# Mutational analysis of a nanobody designed against YbaB

The target was the nucleoid-associated protein YbaB from Micromonospora.

Target sequence: MADRAARARTLSTQVQALTGSATSPDRSVQVTVDSSGLLIDLRLDERIRQHPSAQTARHIMDTTRAAHADLLKRLTEATTETLGDSDPTGRAVIDSYQRRLGAQESRPDVQR

Starting nanobody, numbered sequentially along the chain: EVQLVESGGGLVQAGGSLRLSCVASGIDVRKNYLAWYRQPPGNERDWVATIVLDYKIYADSVKGRFTVSRDNAKNTLYLQMNSLEPEDTATYYCWDYDNFIWGQGTLVTVSS

All structures and binding changes described here were predicted computationally, and none was measured.

## 1. Mutant Y55L

Carrying Y55L, the binder formed a predicted interaction weaker than that of the starting design, which remained the incumbent. The mutation replaced an aromatic CDR2 side chain with a smaller aliphatic one. Neither design could be placed reliably on the target, so contacts offered no explanation.

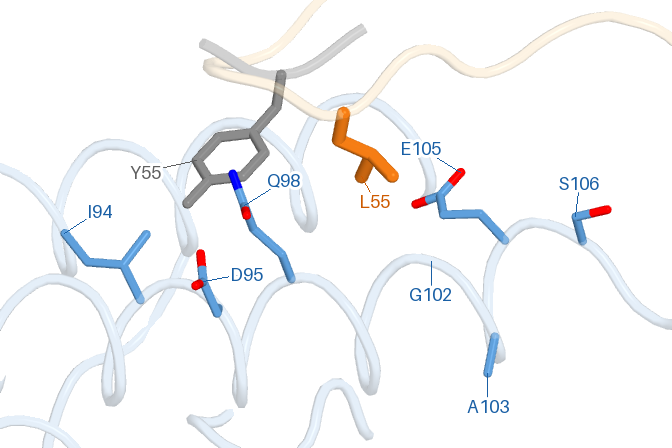
Y55L, with the old side chain in gray, the new one in orange and target residues, including I94, Q98 and A103, in blue. Throughout, dashed lines are the polar contacts of just the one model drawn; the text follows the consensus of the predictions, so the two can differ.

## 2. Mutant Y33F

With Y33F, the binder was predicted to grip the target less well, and the mutation was dropped. It removed a hydroxyl from CDR1, but the binding geometry remained too uncertain to assign that group a partner.

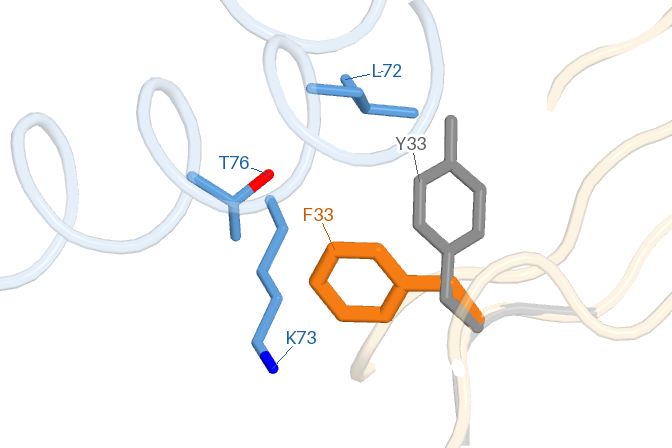
Y33F with target L72, K73 and T76, the old binder superimposed on the new pose.

## 3. Mutant D54Y

By the model's reckoning, the D54Y mutant was a stronger binder than the incumbent, which it replaced. A defined pose emerged, with a backbone-to-backbone hydrogen bond between CDR2 residue Y54 and target S106. Such a bond does not require tyrosine, so the side chain's role was unclear.

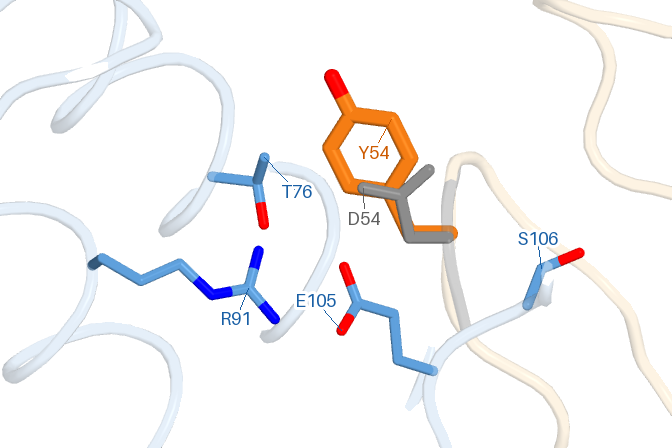
D54Y with target T76, R91, E105 and S106.

## 4. Mutant I57T

All told, the I57T mutant was predicted to bind more weakly than the incumbent. In CDR2, I57 had rested against target A103, whereas the mutant had no dependable pose. The smaller, more polar threonine may have been a poor substitute in that nonpolar contact.

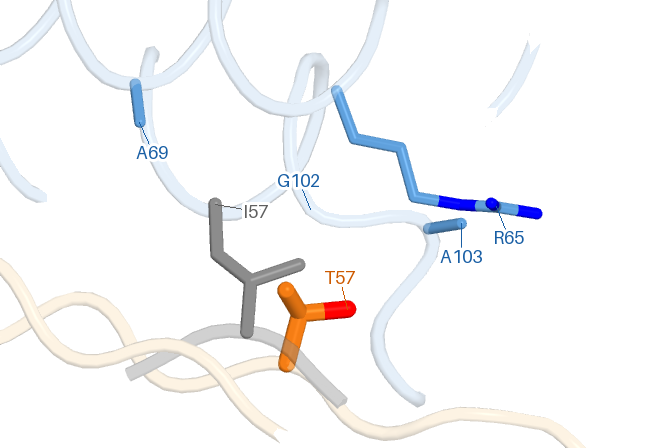
I57T with target R65, A69, G102 and A103.

## 5. Mutant Y33V+Y55W+D98E

Given Y33V+Y55W+D98E, the model expected greatly improved binding, and this mutant became the incumbent. The pose shifted. Binder Y33 had contacted target A66, A69 and D70 and hydrogen-bonded to the A66 backbone; the smaller V33 touched only A69. Binder Y55 had lain against target L72, I94, Q98 and A103 and hydrogen-bonded to T76, whereas W55 covered H68, A69, L72 and L101, a largely nonpolar helical surface suited to a broad indole ring.

In CDR3, D98 had lacked a steady partner, but the longer E98 formed a salt bridge with target K73, despite the nearby negative charge of target D70. Binder I57 and F100 gained contacts with target R65 and S24, respectively, while binder L53 lost contact with K73. The gain could not be assigned to any one mutation.

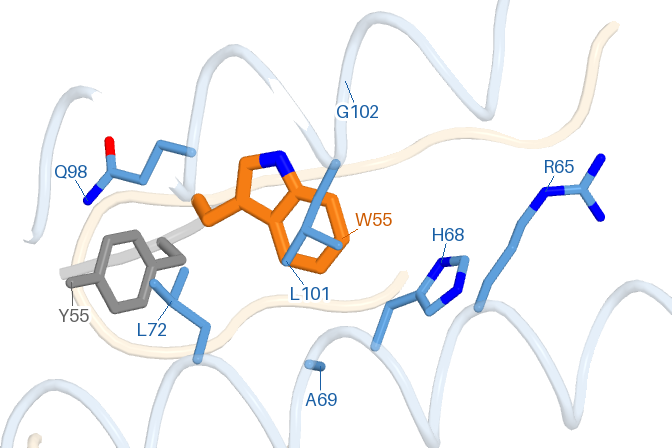
Y55W with target H68, A69, L72 and L101.

## 6. Mutant K31R+W55F+F100I

Carrying K31R+W55F+F100I, the binder formed a far weaker predicted interaction than the incumbent did. Binder K31 had only grazed target K73, but W55 had covered the helical patch, and F100 had lain against target T23, S24, P25 and R27. The mutant could not be placed with confidence. Shrinking both aromatic residues plausibly cost packing, although their effects were not separated.

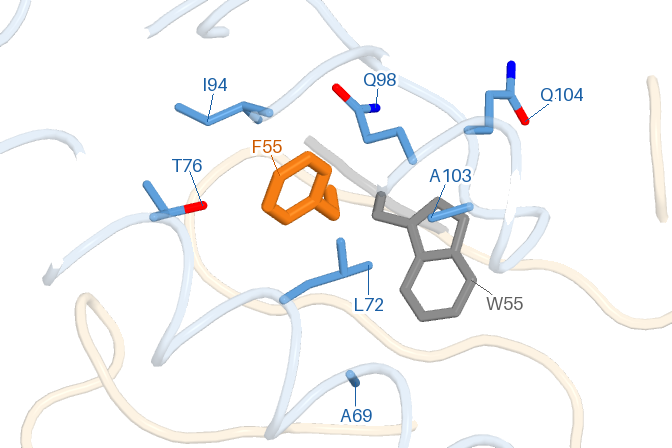
W55F with target A69, L72, T76 and Q98.

## 7. Mutant Y54D+N99D+F100R

With Y54D+N99D+F100R, the binder was predicted to grip the target better, and all three mutations were carried forward, restoring the original D54. Binder positions 54 and 99 had no persistent contacts before or after. Where F100 had offered only packing, R100 hydrogen-bonded to the backbone of target T23, S24 and P25 while still lying against T23 and R27.

Arginine's guanidinium group suits exposed backbone carbonyls, which may have outweighed repulsion from target R27. Binder W55 also gained a hydrogen bond to the target Q98 backbone, and the source of the improvement was not isolated.

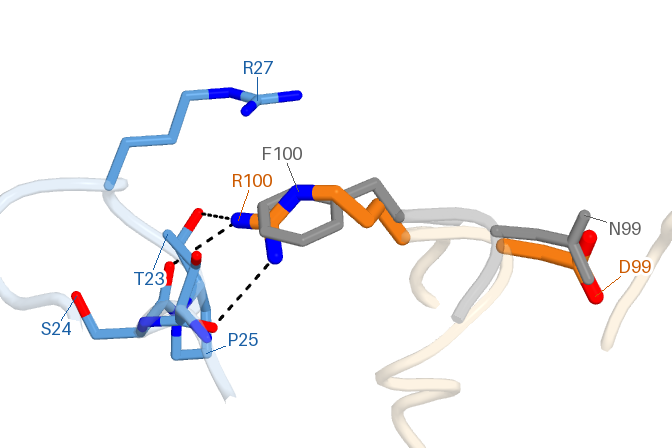
F100R and N99D with target T23, S24, P25 and R27.

## 8. Mutant R100E

By the model's reckoning, the R100E mutant was a far weaker binder than the incumbent. No reliable pose remained. Although glutamate might have complemented target R27, it cannot donate the hydrogen bonds that binder R100 had made, suggesting that these mattered more than charge pairing.

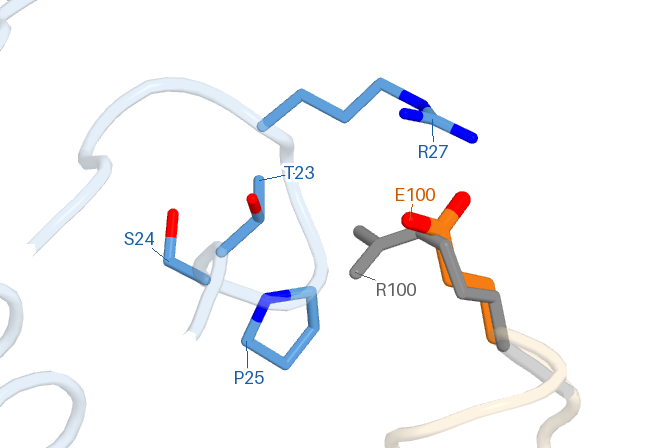
R100E superimposed on the earlier pose, with target T23, S24, P25 and R27.

## 9. Mutant V52Y

All told, the V52Y mutant bound far more weakly than the incumbent in the prediction. In CDR2, V52 had nestled against target A69 and L72; Y52 instead met target L11, S12 and V93 in a different pose. The original site probably lacked room for the ring.

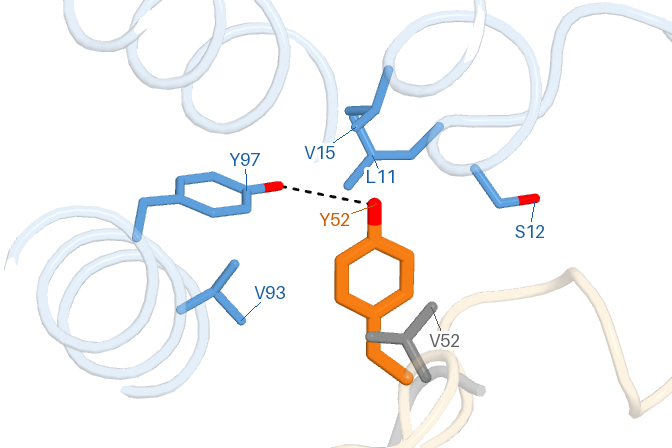
V52Y with target L11, S12 and V93, the old binder superimposed on the new pose.

## 10. Mutant R100Y

Given R100Y, the model expected diminished binding, and the incumbent stood. Binder Y100 preserved the packing against target T23 and R27 but lost arginine's hydrogen bonds to the target backbone. Removing the like charge beside R27 apparently did not compensate.

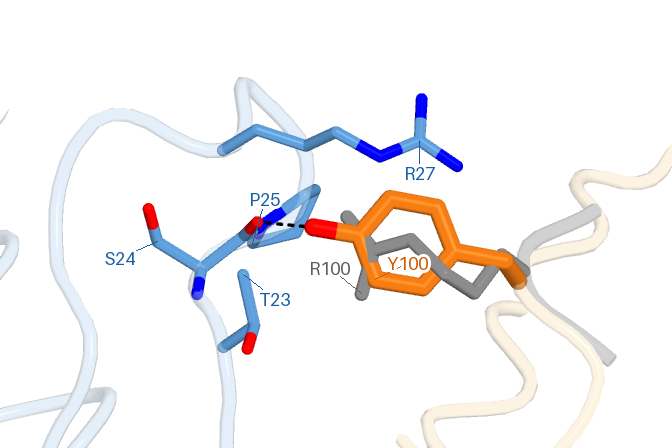
R100Y with target T23, S24, P25 and R27.

## 11. Mutant W55Y+E98N+R100Q

Carrying W55Y+E98N+R100Q, the binder formed a modelled interaction weaker than the incumbent's. Binder Y55 retained contact with target A69, L72 and L101, lost Q98 and G102, and hydrogen-bonded to the backbone of L101 instead of Q98. Neutral N98 gave up the salt bridge and merely brushed target D70 and K73, while Q100 only skimmed target T23, S24 and R27. Any of these losses could have contributed.

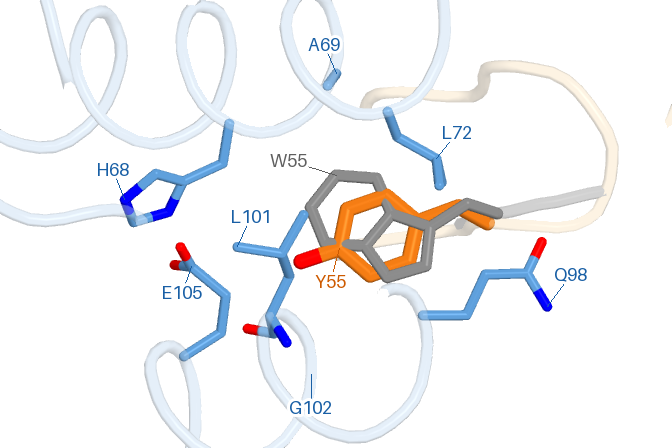
W55Y with target A69, L72, Q98 and L101.

## 12. Mutant K31R+V52S+R100L

With K31R+V52S+R100L, the predicted grip on the target was far worse than the incumbent's. The backbone of binder R31 gained a hydrogen bond to target K73, and S52 gained one to the target A69 backbone but lost contact with L72. Binder L100 engaged only target R27, through packing and its own backbone, and W55 lost its bond to target Q98. The new hydrogen bonds seemingly could not replace the interactions forfeited.

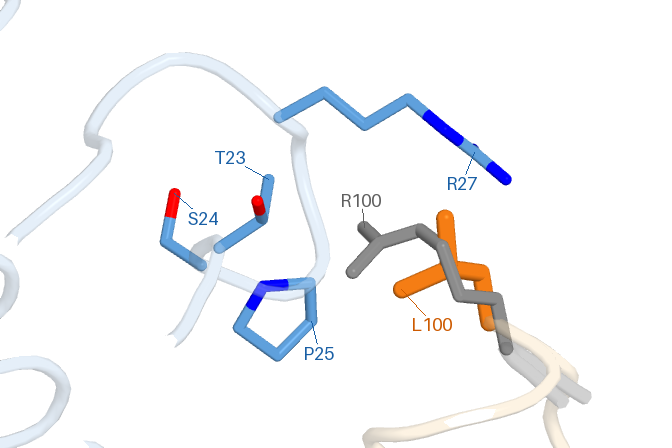
R100L with target T23, S24, P25 and R27.

## 13. Mutant V33E+W55F+E98D

By the model's reckoning, the V33E+W55F+E98D mutant was a much weaker binder than the incumbent. Its placement was unresolved. Possible causes included a charge facing nonpolar target A69, a smaller ring unable to hydrogen-bond to target Q98, and a shorter reach toward target K73.

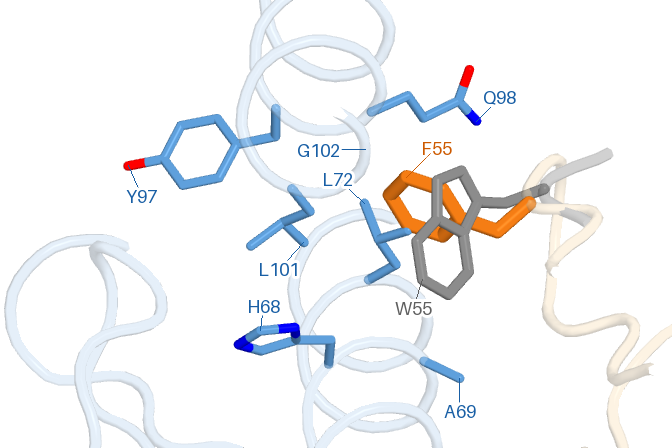
W55F superimposed on the earlier pose, with target A69, L72, Q98 and L101.

## 14. Mutant Y97P

All told, the Y97P mutant was computed to bind far more weakly than the incumbent. Binder Y97 had leaned on target A66, and the mutant yielded no trustworthy pose. Proline removed the aromatic contact and may also have distorted the CDR3 backbone leading to E98 and R100.

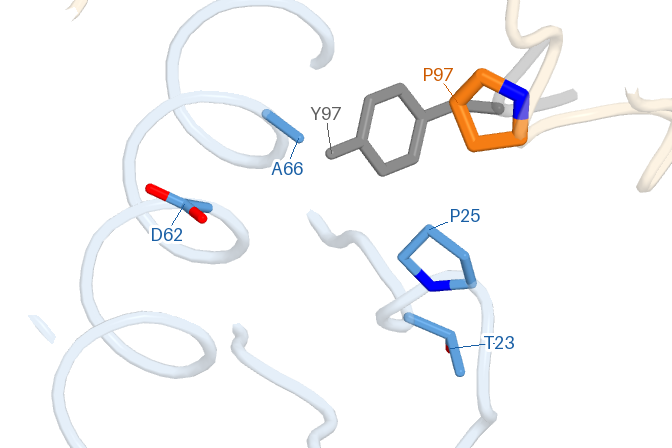
Y97P superimposed on the earlier pose, with target T23, P25, D62 and A66.

## 15. Mutant V33L+W55L+R100P

Given V33L+W55L+R100P, the model expected sharply diminished binding, and the incumbent was retained. Binder L33 reached target A66 and D70 as well as A69, and V52 gained contact with target K73. However, L55 kept only target A69 and L72, and P100, which cannot donate hydrogen bonds, scarcely reached target R27. These losses probably outweighed the added packing.

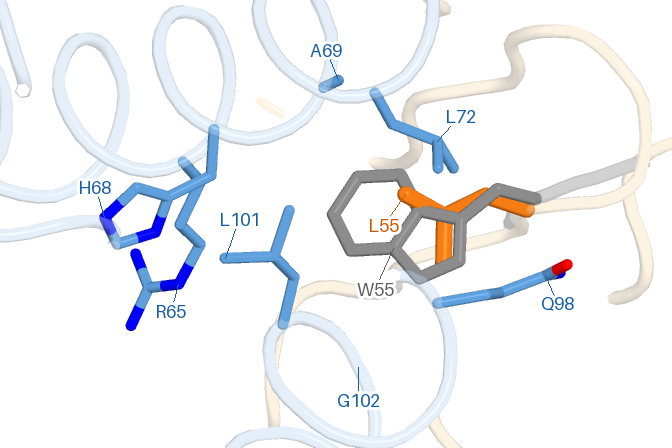
W55L with target A69, L72, Q98 and L101.

## 16. Mutant R100N

Carrying R100N, the binder formed a predicted interaction far weaker than the incumbent's. No well-defined pose was obtained. Asparagine can donate hydrogen bonds, but was presumably too short to reproduce those of arginine with the backbone of target T23, S24 and P25.

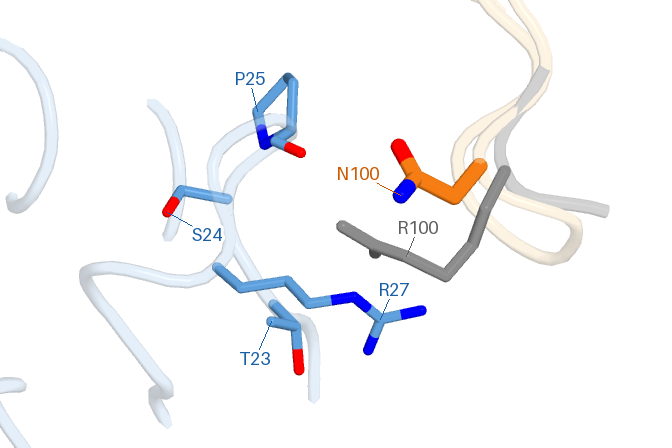
R100N superimposed on the earlier pose, with target T23, S24, P25 and R27.

## 17. Mutant V33Y+I57T+Y97L

With V33Y+I57T+Y97L, the binder was expected to grip the target far worse than the incumbent did. Binder V33 had contacted target A69, I57 had met target R65 and E105, and Y97 had touched target A66. The mutant had no reliable placement, so crowding at position 33 could not be distinguished from lost packing at 57 or 97.

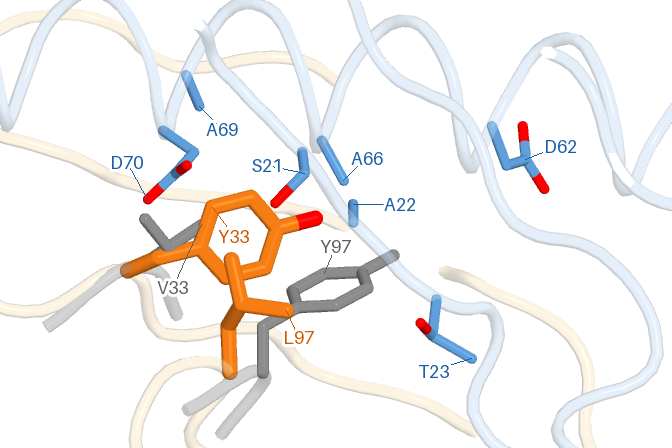
V33Y and Y97L with target T23, D62, A66, A69 and D70.

## Final design and target preferences

The best design was mutant 7, predicted to bind far better than the starting nanobody and with a confidently modelled interface. Its net mutations were Y33V+Y55W+D98E+N99D+F100R.

Final sequence: EVQLVESGGGLVQAGGSLRLSCVASGIDVRKNVLAWYRQPPGNERDWVATIVLDWKIYADSVKGRFTVSRDNAKNTLYLQMNSLEPEDTATYYCWDYEDRIWGQGTLVTVSS

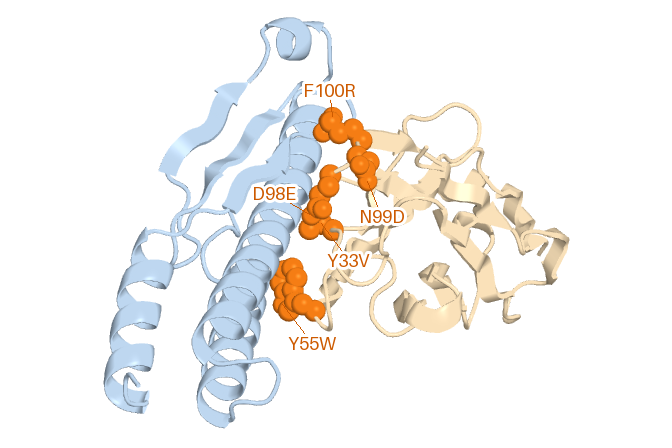
The final complex, with the target in pale blue, the binder in pale orange and side chains that differ from the start as orange spheres.

Against the target's helices, the predictions favored compact nonpolar residues at binder positions 33 and 52, isoleucine at 57, and tryptophan at 55 for broad packing and a hydrogen bond to the target Q98 backbone. In CDR3, they favored tyrosine at 97, glutamate at 98 to reach target K73, and arginine at 100 as a long hydrogen-bond donor to the target T23–P25 backbone. Support was firmest for R100, whereas V33, W55 and E98 were assessed only in combinations.

Several unmutated binder residues completed the modelled interface: Y37, W95 and W102 against target P25, W47 against target D62 and R65, and L53 against target T76. Binder E44 hydrogen-bonded to target Q55 and H59, and D60 formed a salt bridge with target R107.

The predictions disfavored a bulky ring at binder position 52, proline at 97, combinations that shrank W55, and every tested replacement of R100, even an acidic one that appeared to complement target R27.